The target is the acyl-CoA-binding protein of Deinococcus, or possibly one domain of it. The site addressed by this 90-residue helical minibinder combines a stretch of helical surface with the loops beside it.

Target sequence: MTSDIQAAFVRAQQDAQTLSKKPSNDVMLRLYALYKQGSGGDAGTERPGGFDFVGAAKYDAWDALRGKSTEDAQREYIELVRSLQAGS

Starting binder: SMSEAERFKRRLREHLAALREDPSEENMERLKNLSIELYFYLEERSEELAKRFTRVLKEAGDDDLEPLFKAEERLEEVIEEMKELEEAAQ

Computed backbone of the complex, before any changes:
């Protein structure tokens, strides 16, 4: 079970790079957040400040997934990529 | 026609000019959204340029907008380098 999900997760990461239409910022941030949560779990406590808009947005998207299991994040990542492929 | 990199460079200039004229939360949010969009454009093409883009923003500080406005040239240079890389790869 775990290795099957992990293999699908890795394949979905590759597929996300070949999407024909670029997703919105919100979807890109959700993809990033699910990738981070599925790879290493919860965000740390240090949020970027100042004009690091990108770092702050990435942290906030990841932190919003706090408590989600790595397996659930991996499944949601896979599903999101597949839905983007189907809708393109 | 104008390349995607050229469009980003023009939009960046316009957003920074708007923020300088009116440093409202709305204009700051517009700059944030553009920065995120531009970051993902760069990251898909060059991780190094994406990292440099964010480093320039970090180095502009956190309290005063003037260093951010002065950083415009460095931000535009990142976009120009991306354009040159894309042209060389064609």
């Amino acid at each position: 079970m775990t290795s099957d999900i992990q293999a699908a997760f890795v394949r979905a990461q590759q597929d996300a790079q070949t999407l024909s239409k670029k997703p919105s910022n919100d979807v890109m941030l959700r993809l990033y957040a699910l990738y981070k949560q599925g790879s290493g779990g919860d965000a740390g406590t240090e949020r970027p400040g100042g004009f690091d808009f990108v770092g702050a947005a990435k942290y906030d998207a990841w932190d919003a997934l706090r408590g989600k299991s790595t397996e659930d994040a991996q499944r949601e990542y896979i599903e999101l990529v597949r839905s983007l492929q189907a809708g393109s | 026609s104008m390349s995607e990199a050229e469009r980003f460079k023009r939009r960046l200039r316009e957003h920074l000019a708007a923020l300088r004229e009116d440093p409202s939360e709305e204009n700051m949010e517009r700059l944030k959204n553009l920065s995120i969009e531009l970051y993902f454009y760069l990251e898909e093409r060059s991780e190094e340029l994406a990292k440099r883009f964010t480093r320039v923003l970090k180095e502009a500080g956190d309290d005063d907008l003037e260093p951010l406005f002065k950083a415009e040239e460095r931000l535009e240079e990142v976009i120009e380098e991306m354009k040159e890389l894309e042209e060389a790869a064609q």

The target's helices contribute Asn25, Met28, Leu29, Phe53, Val54, Ala57 and Lys58 to the site, and its loops contribute Lys22, Gly50, Phe51 and Asp52. All structures and outcomes here are model predictions, not experimental findings. Substitutions are always in the binder, and each design is made from and compared with the best so far, the incumbent.

Do N33Y and I36Y undermine what the starting binder does well? Yes, predicted binding is far worse. In the binder's second helix, Asn33 makes a backbone hydrogen bond to target Asn25, whereas Tyr33 finds no lasting contact. Tyr36 keeps isoleucine's contacts with target Asn25 and Ala57, adding Leu29 and a hydrogen bond to the Asn25 backbone. Binder Glu44 gains a salt bridge to target Lys22, but binder Leu57 leaves target Phe53. The rings may be too bulky, though neither can be blamed alone.

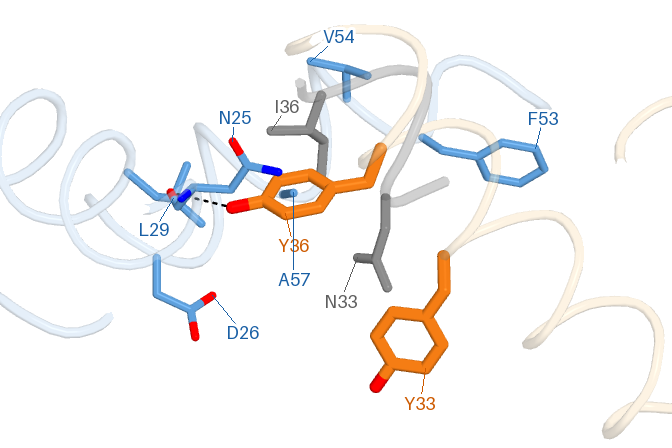
N33Y and I36Y, with old side chains in gray, new ones in orange, and target Asn25, Leu29, Ala57 and their neighbours in blue. In every panel, a dashed line is a polar contact in that particular model; a bond that most other predictions lack is treated as absent in the text.

Is D64W a help, a hindrance, or neither? A hindrance, the model predicts. This loop position only grazes target Phe51, whether it holds aspartate or tryptophan. The large ring gains no packing, and the contacts do not explain the decline.

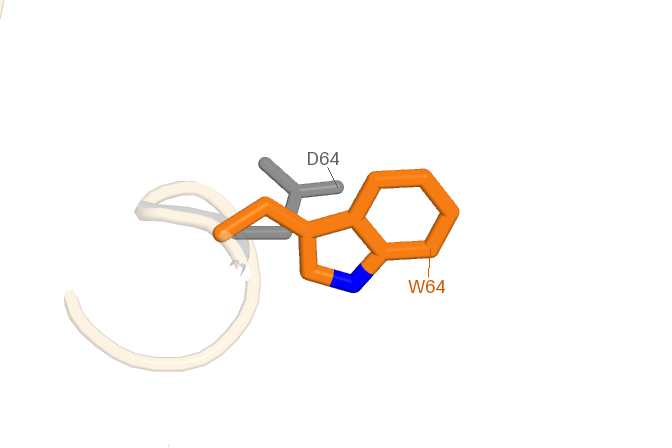
D64W, with no target residue close enough to draw.

How does K32H affect the favourability of binding? It goes down in the prediction. Lys32 in the second helix rests against target Phe53, and so does histidine. Perhaps lysine's long, flexible chain fits that ring better than a short, rigid imidazole can.

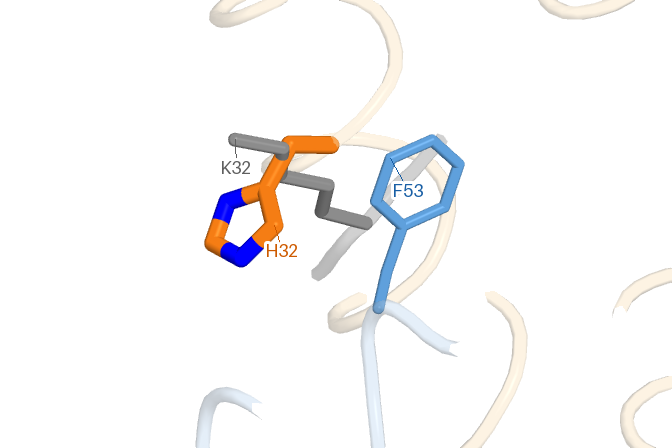
K32H beside target Phe53.

Does D63G compromise binding? No, it is a predicted improvement and becomes the incumbent. Asp63 has no stable target contact, while glycine brushes target Phe51, and binder Glu37 gains a backbone hydrogen bond to target Asn25. Glycine allows backbone angles that other residues resist, so it may help this loop settle.

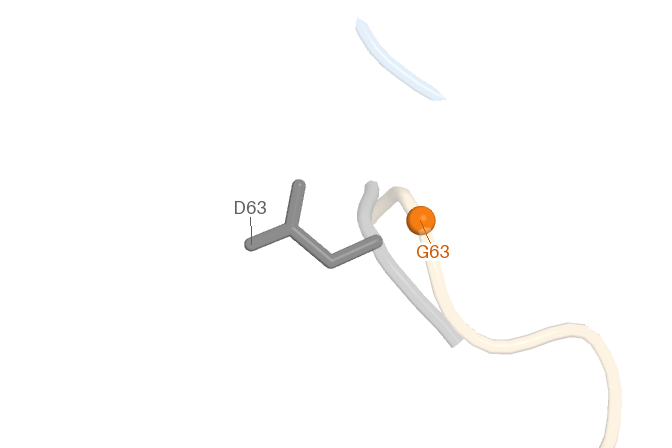
D63G in a binder loop, with no target residue near enough to show.

Do L31I and E37L undercut the new incumbent? Yes, computed binding falls sharply. Position 31 still lies against target Phe53, but Leu37 only skims target Asn25, where Glu37 makes backbone hydrogen bonds to Asn25 and Lys22. Binder Asn33 and Ile36 also lose Asn25, and Ile36 loses target Leu29, although binder Phe40 and Glu44 pick up Asn25 and Lys22 respectively. This suggests a shifted second helix, with either substitution potentially responsible.

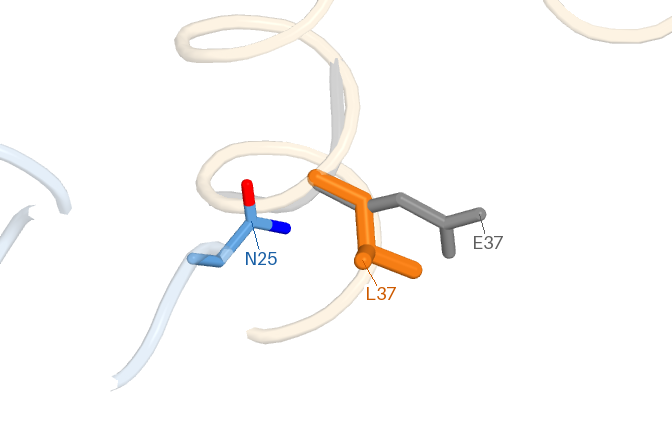
E37L near target Asn25, with the old binder laid onto the new pose.

What is the verdict on L75F? It helps predicted binding and is carried forward. Neither side chain at this fourth-helix position has a steady contact with the target, but binder Leu57 now reaches target Val54. The effect is probably indirect, perhaps through altered packing among the binder's own helices.

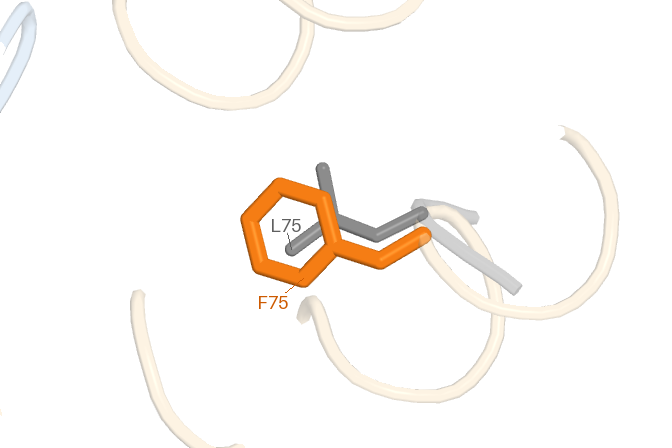
L75F, with no target residue within drawing range.

What does L57M do to the energetics of binding? They become less favourable in the model. Leu57 in the third helix touches target Phe53 and Val54, whereas methionine keeps only Phe53, and binder Glu37 loses its backbone hydrogen bond to target Lys22. Branched leucine seems to fill this space better than a flexible, unbranched chain.

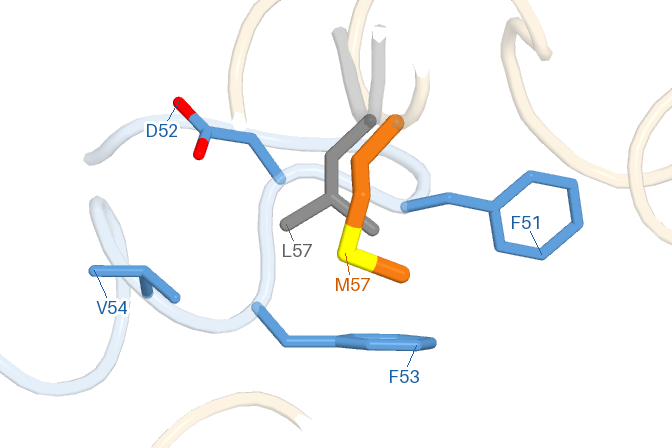
L57M with target Phe51, Asp52, Phe53 and Val54.

Do Y39N and T54V compromise binding relative to the incumbent? No, the prediction improves, and both are kept. Tyr39 lies against target Val54 and Lys58 and hydrogen-bonds to the lysine; Asn39 retains only Val54. Target Lys58 instead packs with binder Phe40 and forms a salt bridge with binder Glu43, suggesting that the smaller residue makes room for new partners.

At binder position 54, valine replaces threonine's hydroxyl with a methyl, a plausible match for the target Val54 that both touch. Binder Glu4 also gains a salt bridge to target Lys22, while binder Glu37 and Leu57 lose target Lys22 and Val54 respectively. The credit belongs to the substitutions jointly.

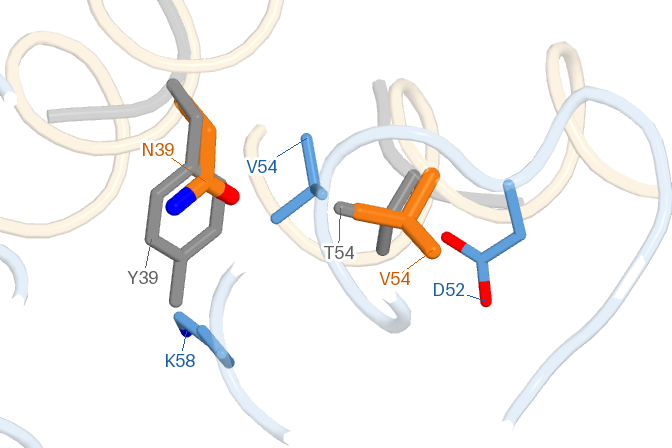
Y39N and T54V with target Asp52, Val54 and Lys58.

Does E4R undermine what the incumbent does well? No, it keeps pace in the prediction. The first helix loses its salt bridge to target Lys22 and puts a positive charge beside that lysine instead. Since even charge reversal is tolerated, the bridge probably contributes little, as is common where water screens charges. Glu4 stays.

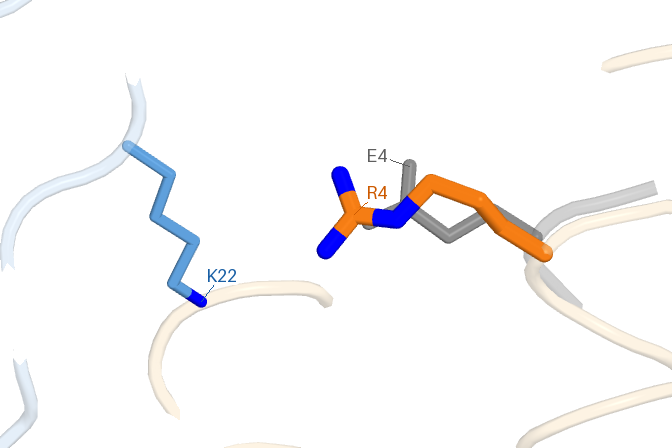
E4R beside target Lys22.

Does M28I help or hinder? Neither, really, in the model, so binder Met28 stays. Both side chains sit against target Phe53, suggesting that this second-helix position accepts more than one hydrophobic shape.

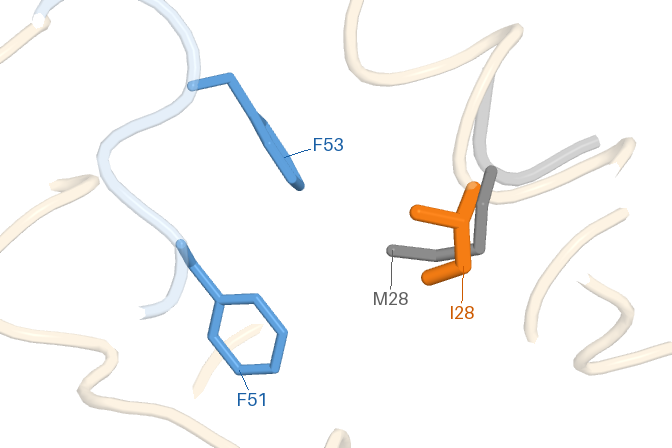
M28I with target Phe51 and Phe53.

How does the favourability of binding respond to I36T? It is predicted to fall. Ile36 spans target Asn25, Leu29 and Ala57, and the smaller, more polar threonine no longer reaches Ala57. The Glu4 bridge also goes, while binder Leu68 gains target Phe53. Isoleucine's extra hydrocarbon appears to suit this largely nonpolar patch.

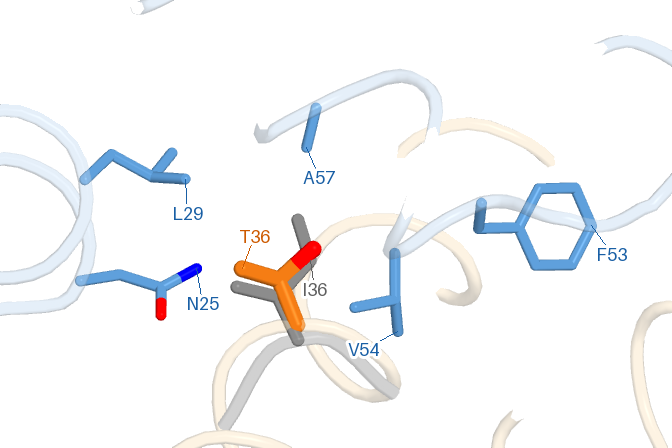
I36T among target Asn25, Leu29, Phe53, Val54 and Ala57.

Does F8W compromise binding? No, it matches the incumbent in the prediction and is not adopted. Phe8 in the first helix only brushes target Lys22, and tryptophan makes no lasting contact. Binder Glu4 loses its bridge to that lysine, another hint that the pairing is dispensable.

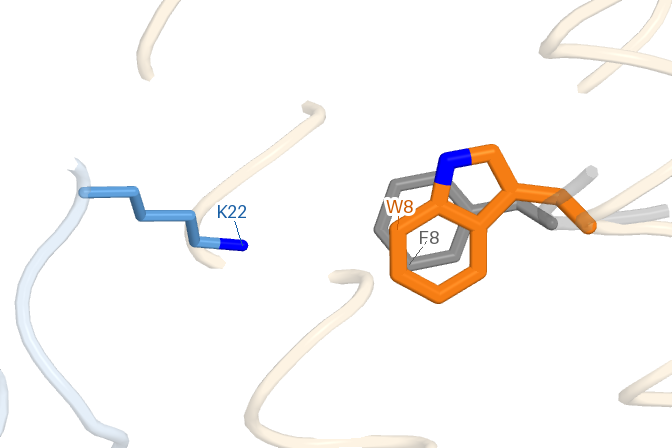
F8W near target Lys22.

Does D64N erode the incumbent's strengths? No, modelled binding holds level, and Asp64 stays. Asparagine grazes target Phe51 just as aspartate does. The negative charge seems unnecessary, so tryptophan's earlier setback more likely reflects its bulk or hydrophobicity.

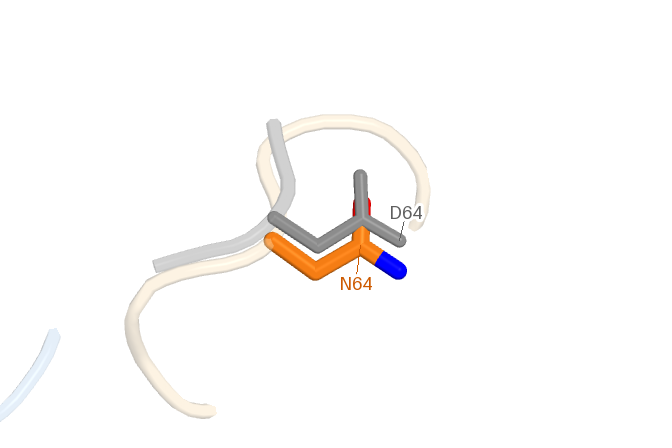
D64N, with no target residue close enough to appear.

Is A60S a help, a hindrance, or neither? Neither, by the prediction, and Ala60 is retained. Both small residues make only glancing contact with target Phe51 from the end of the third helix, and serine's hydroxyl finds no hydrogen-bond partner on the target.

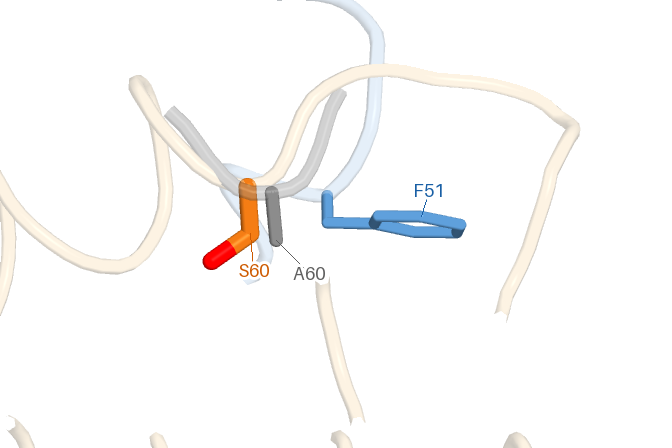
A60S beside target Phe51.

Which way does N39F move the favourability of binding? Down, according to the model. Phenylalanine keeps asparagine's contact with target Val54 and adds target Lys58, but that lysine loses binder Phe40 and Glu43. This echoes the original tyrosine and supports the idea that a ring at position 39 competes with better partners.

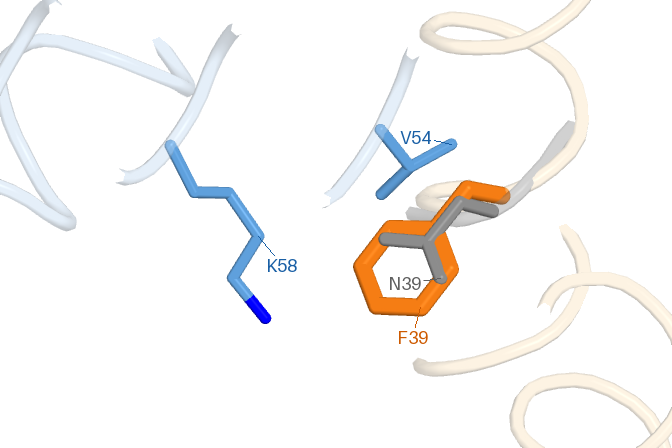
N39F with target Val54 and Lys58.

Do F40Y and A60D compromise binding? Yes, the predicted loss is large. Phe40 nestles against target Met28, Leu29 and Lys58; tyrosine hydrogen-bonds to the backbone of Met28 and Leu29 but packs only with Met28. Asp60 gives up alanine's light touch on target Phe51. Binder Glu4, Ile36 and Glu37 also lose target Lys22, Leu29 and Asn25 respectively. This design alone cannot divide the blame.

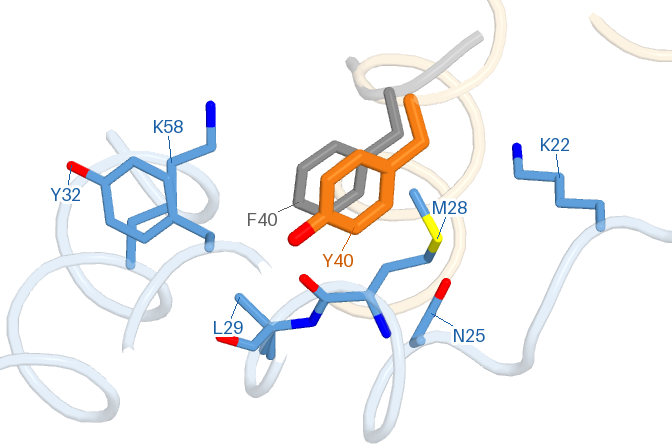
F40Y among target Lys22, Asn25, Met28, Leu29, Tyr32 and Lys58.

Do E37Y and E43Y undermine the incumbent? Yes, predicted binding weakens. Tyr37 keeps the backbone hydrogen bond to target Asn25 and adds contact with Lys22, but Tyr43 offers nothing in place of the salt bridge to target Lys58. Binder Asn39 now hydrogen-bonds to that lysine and binder Phe40 reaches target Tyr32, while binder Ser35 leaves target Phe53 and the Glu4 bridge breaks. Losing Glu43 is a plausible cause, though it is not tested alone.

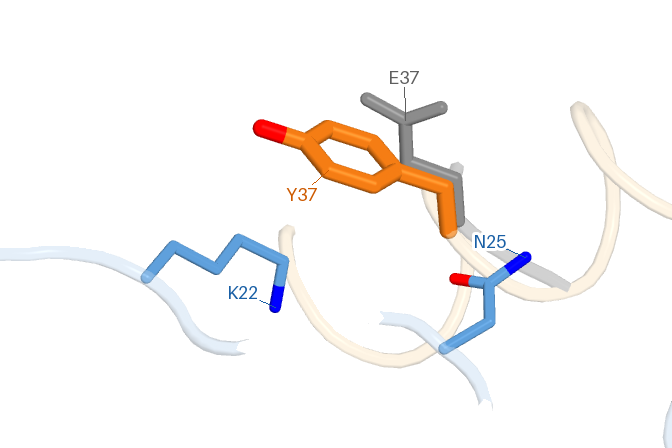
E37Y with target Lys22 and Asn25.

What is the verdict on E37D? A hindrance to computed binding. Aspartate keeps the charge but is a carbon shorter, and the backbone hydrogen bond to target Asn25 fades to a faint touch. Binder Asn33 also loses Asn25, Ile36 loses target Leu29, and the Glu4 bridge goes. Charge alone seems insufficient to keep this part of the helix seated.

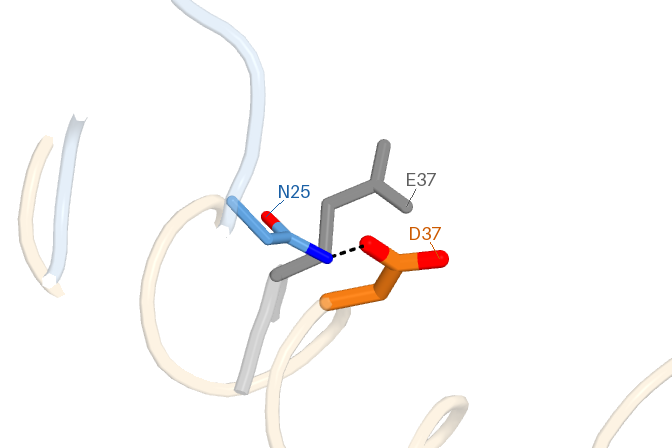
E37D beside target Asn25.

How does F40Y alone affect the favourability of binding? It goes down in the prediction. Tyrosine keeps target Met28 and Lys58 and hydrogen-bonds to the Met28 backbone, but loses Leu29, while binder Glu37 loses target Asn25. Accommodating the hydroxyl apparently costs more than its bond repays. The larger drop alongside A60D suggests that the aspartate adds harm in that pairing.

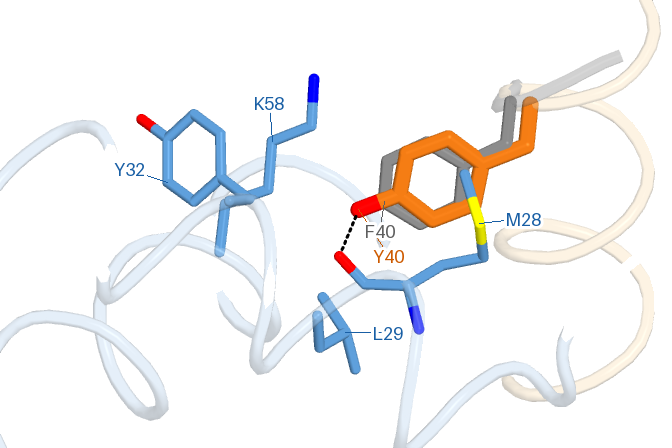
F40Y with target Met28, Leu29, Tyr32 and Lys58.

The best design overall carries Y39N, T54V, D63G and L75F. It is predicted to bind far better than the start, with a confidently modelled interface.

Final binder: SMSEAERFKRRLREHLAALREDPSEENMERLKNLSIELNFYLEERSEELAKRFVRVLKEAGDGDLEPLFKAEERFEEVIEEMKELEEAAQ

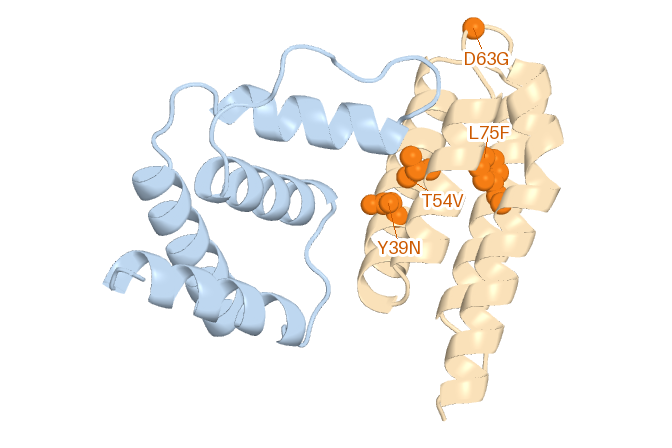
The final complex, with the target in pale blue, the binder in pale orange and side chains that differ from the start as orange spheres.

The predictions favour a binder that surrounds the target's aromatic rings. Binder Met28, Leu31, Lys32, Ser35 and Leu57 gather around target Phe53; isoleucine is tolerated at 28, but lysine is preferred to histidine at 32 and leucine to methionine at 57. Binder Leu65 and Leu68 cover target Phe51, whose backbone hydrogen-bonds to that of binder Gly61. Alongside, binder Asp62 meets target Gly50 and binder Lys58 meets target Asp52.

Across the rest of the site, they favour hydrophobic Ile36 and Phe40 over target Leu29 and its neighbours, Asn33 and Glu37 beside target Asn25, and a compact Asn39 paired with valine at 54, leaving target Lys58 available to binder Glu43. Glycine at 63 and phenylalanine at 75 appear to help indirectly, while the charge at 4 or 64 matters little. They argue against a ring at 39, a hydroxyl on the ring at 40, threonine at 36, aspartate at 37, tryptophan at 64, and tyrosines together at 33 and 36.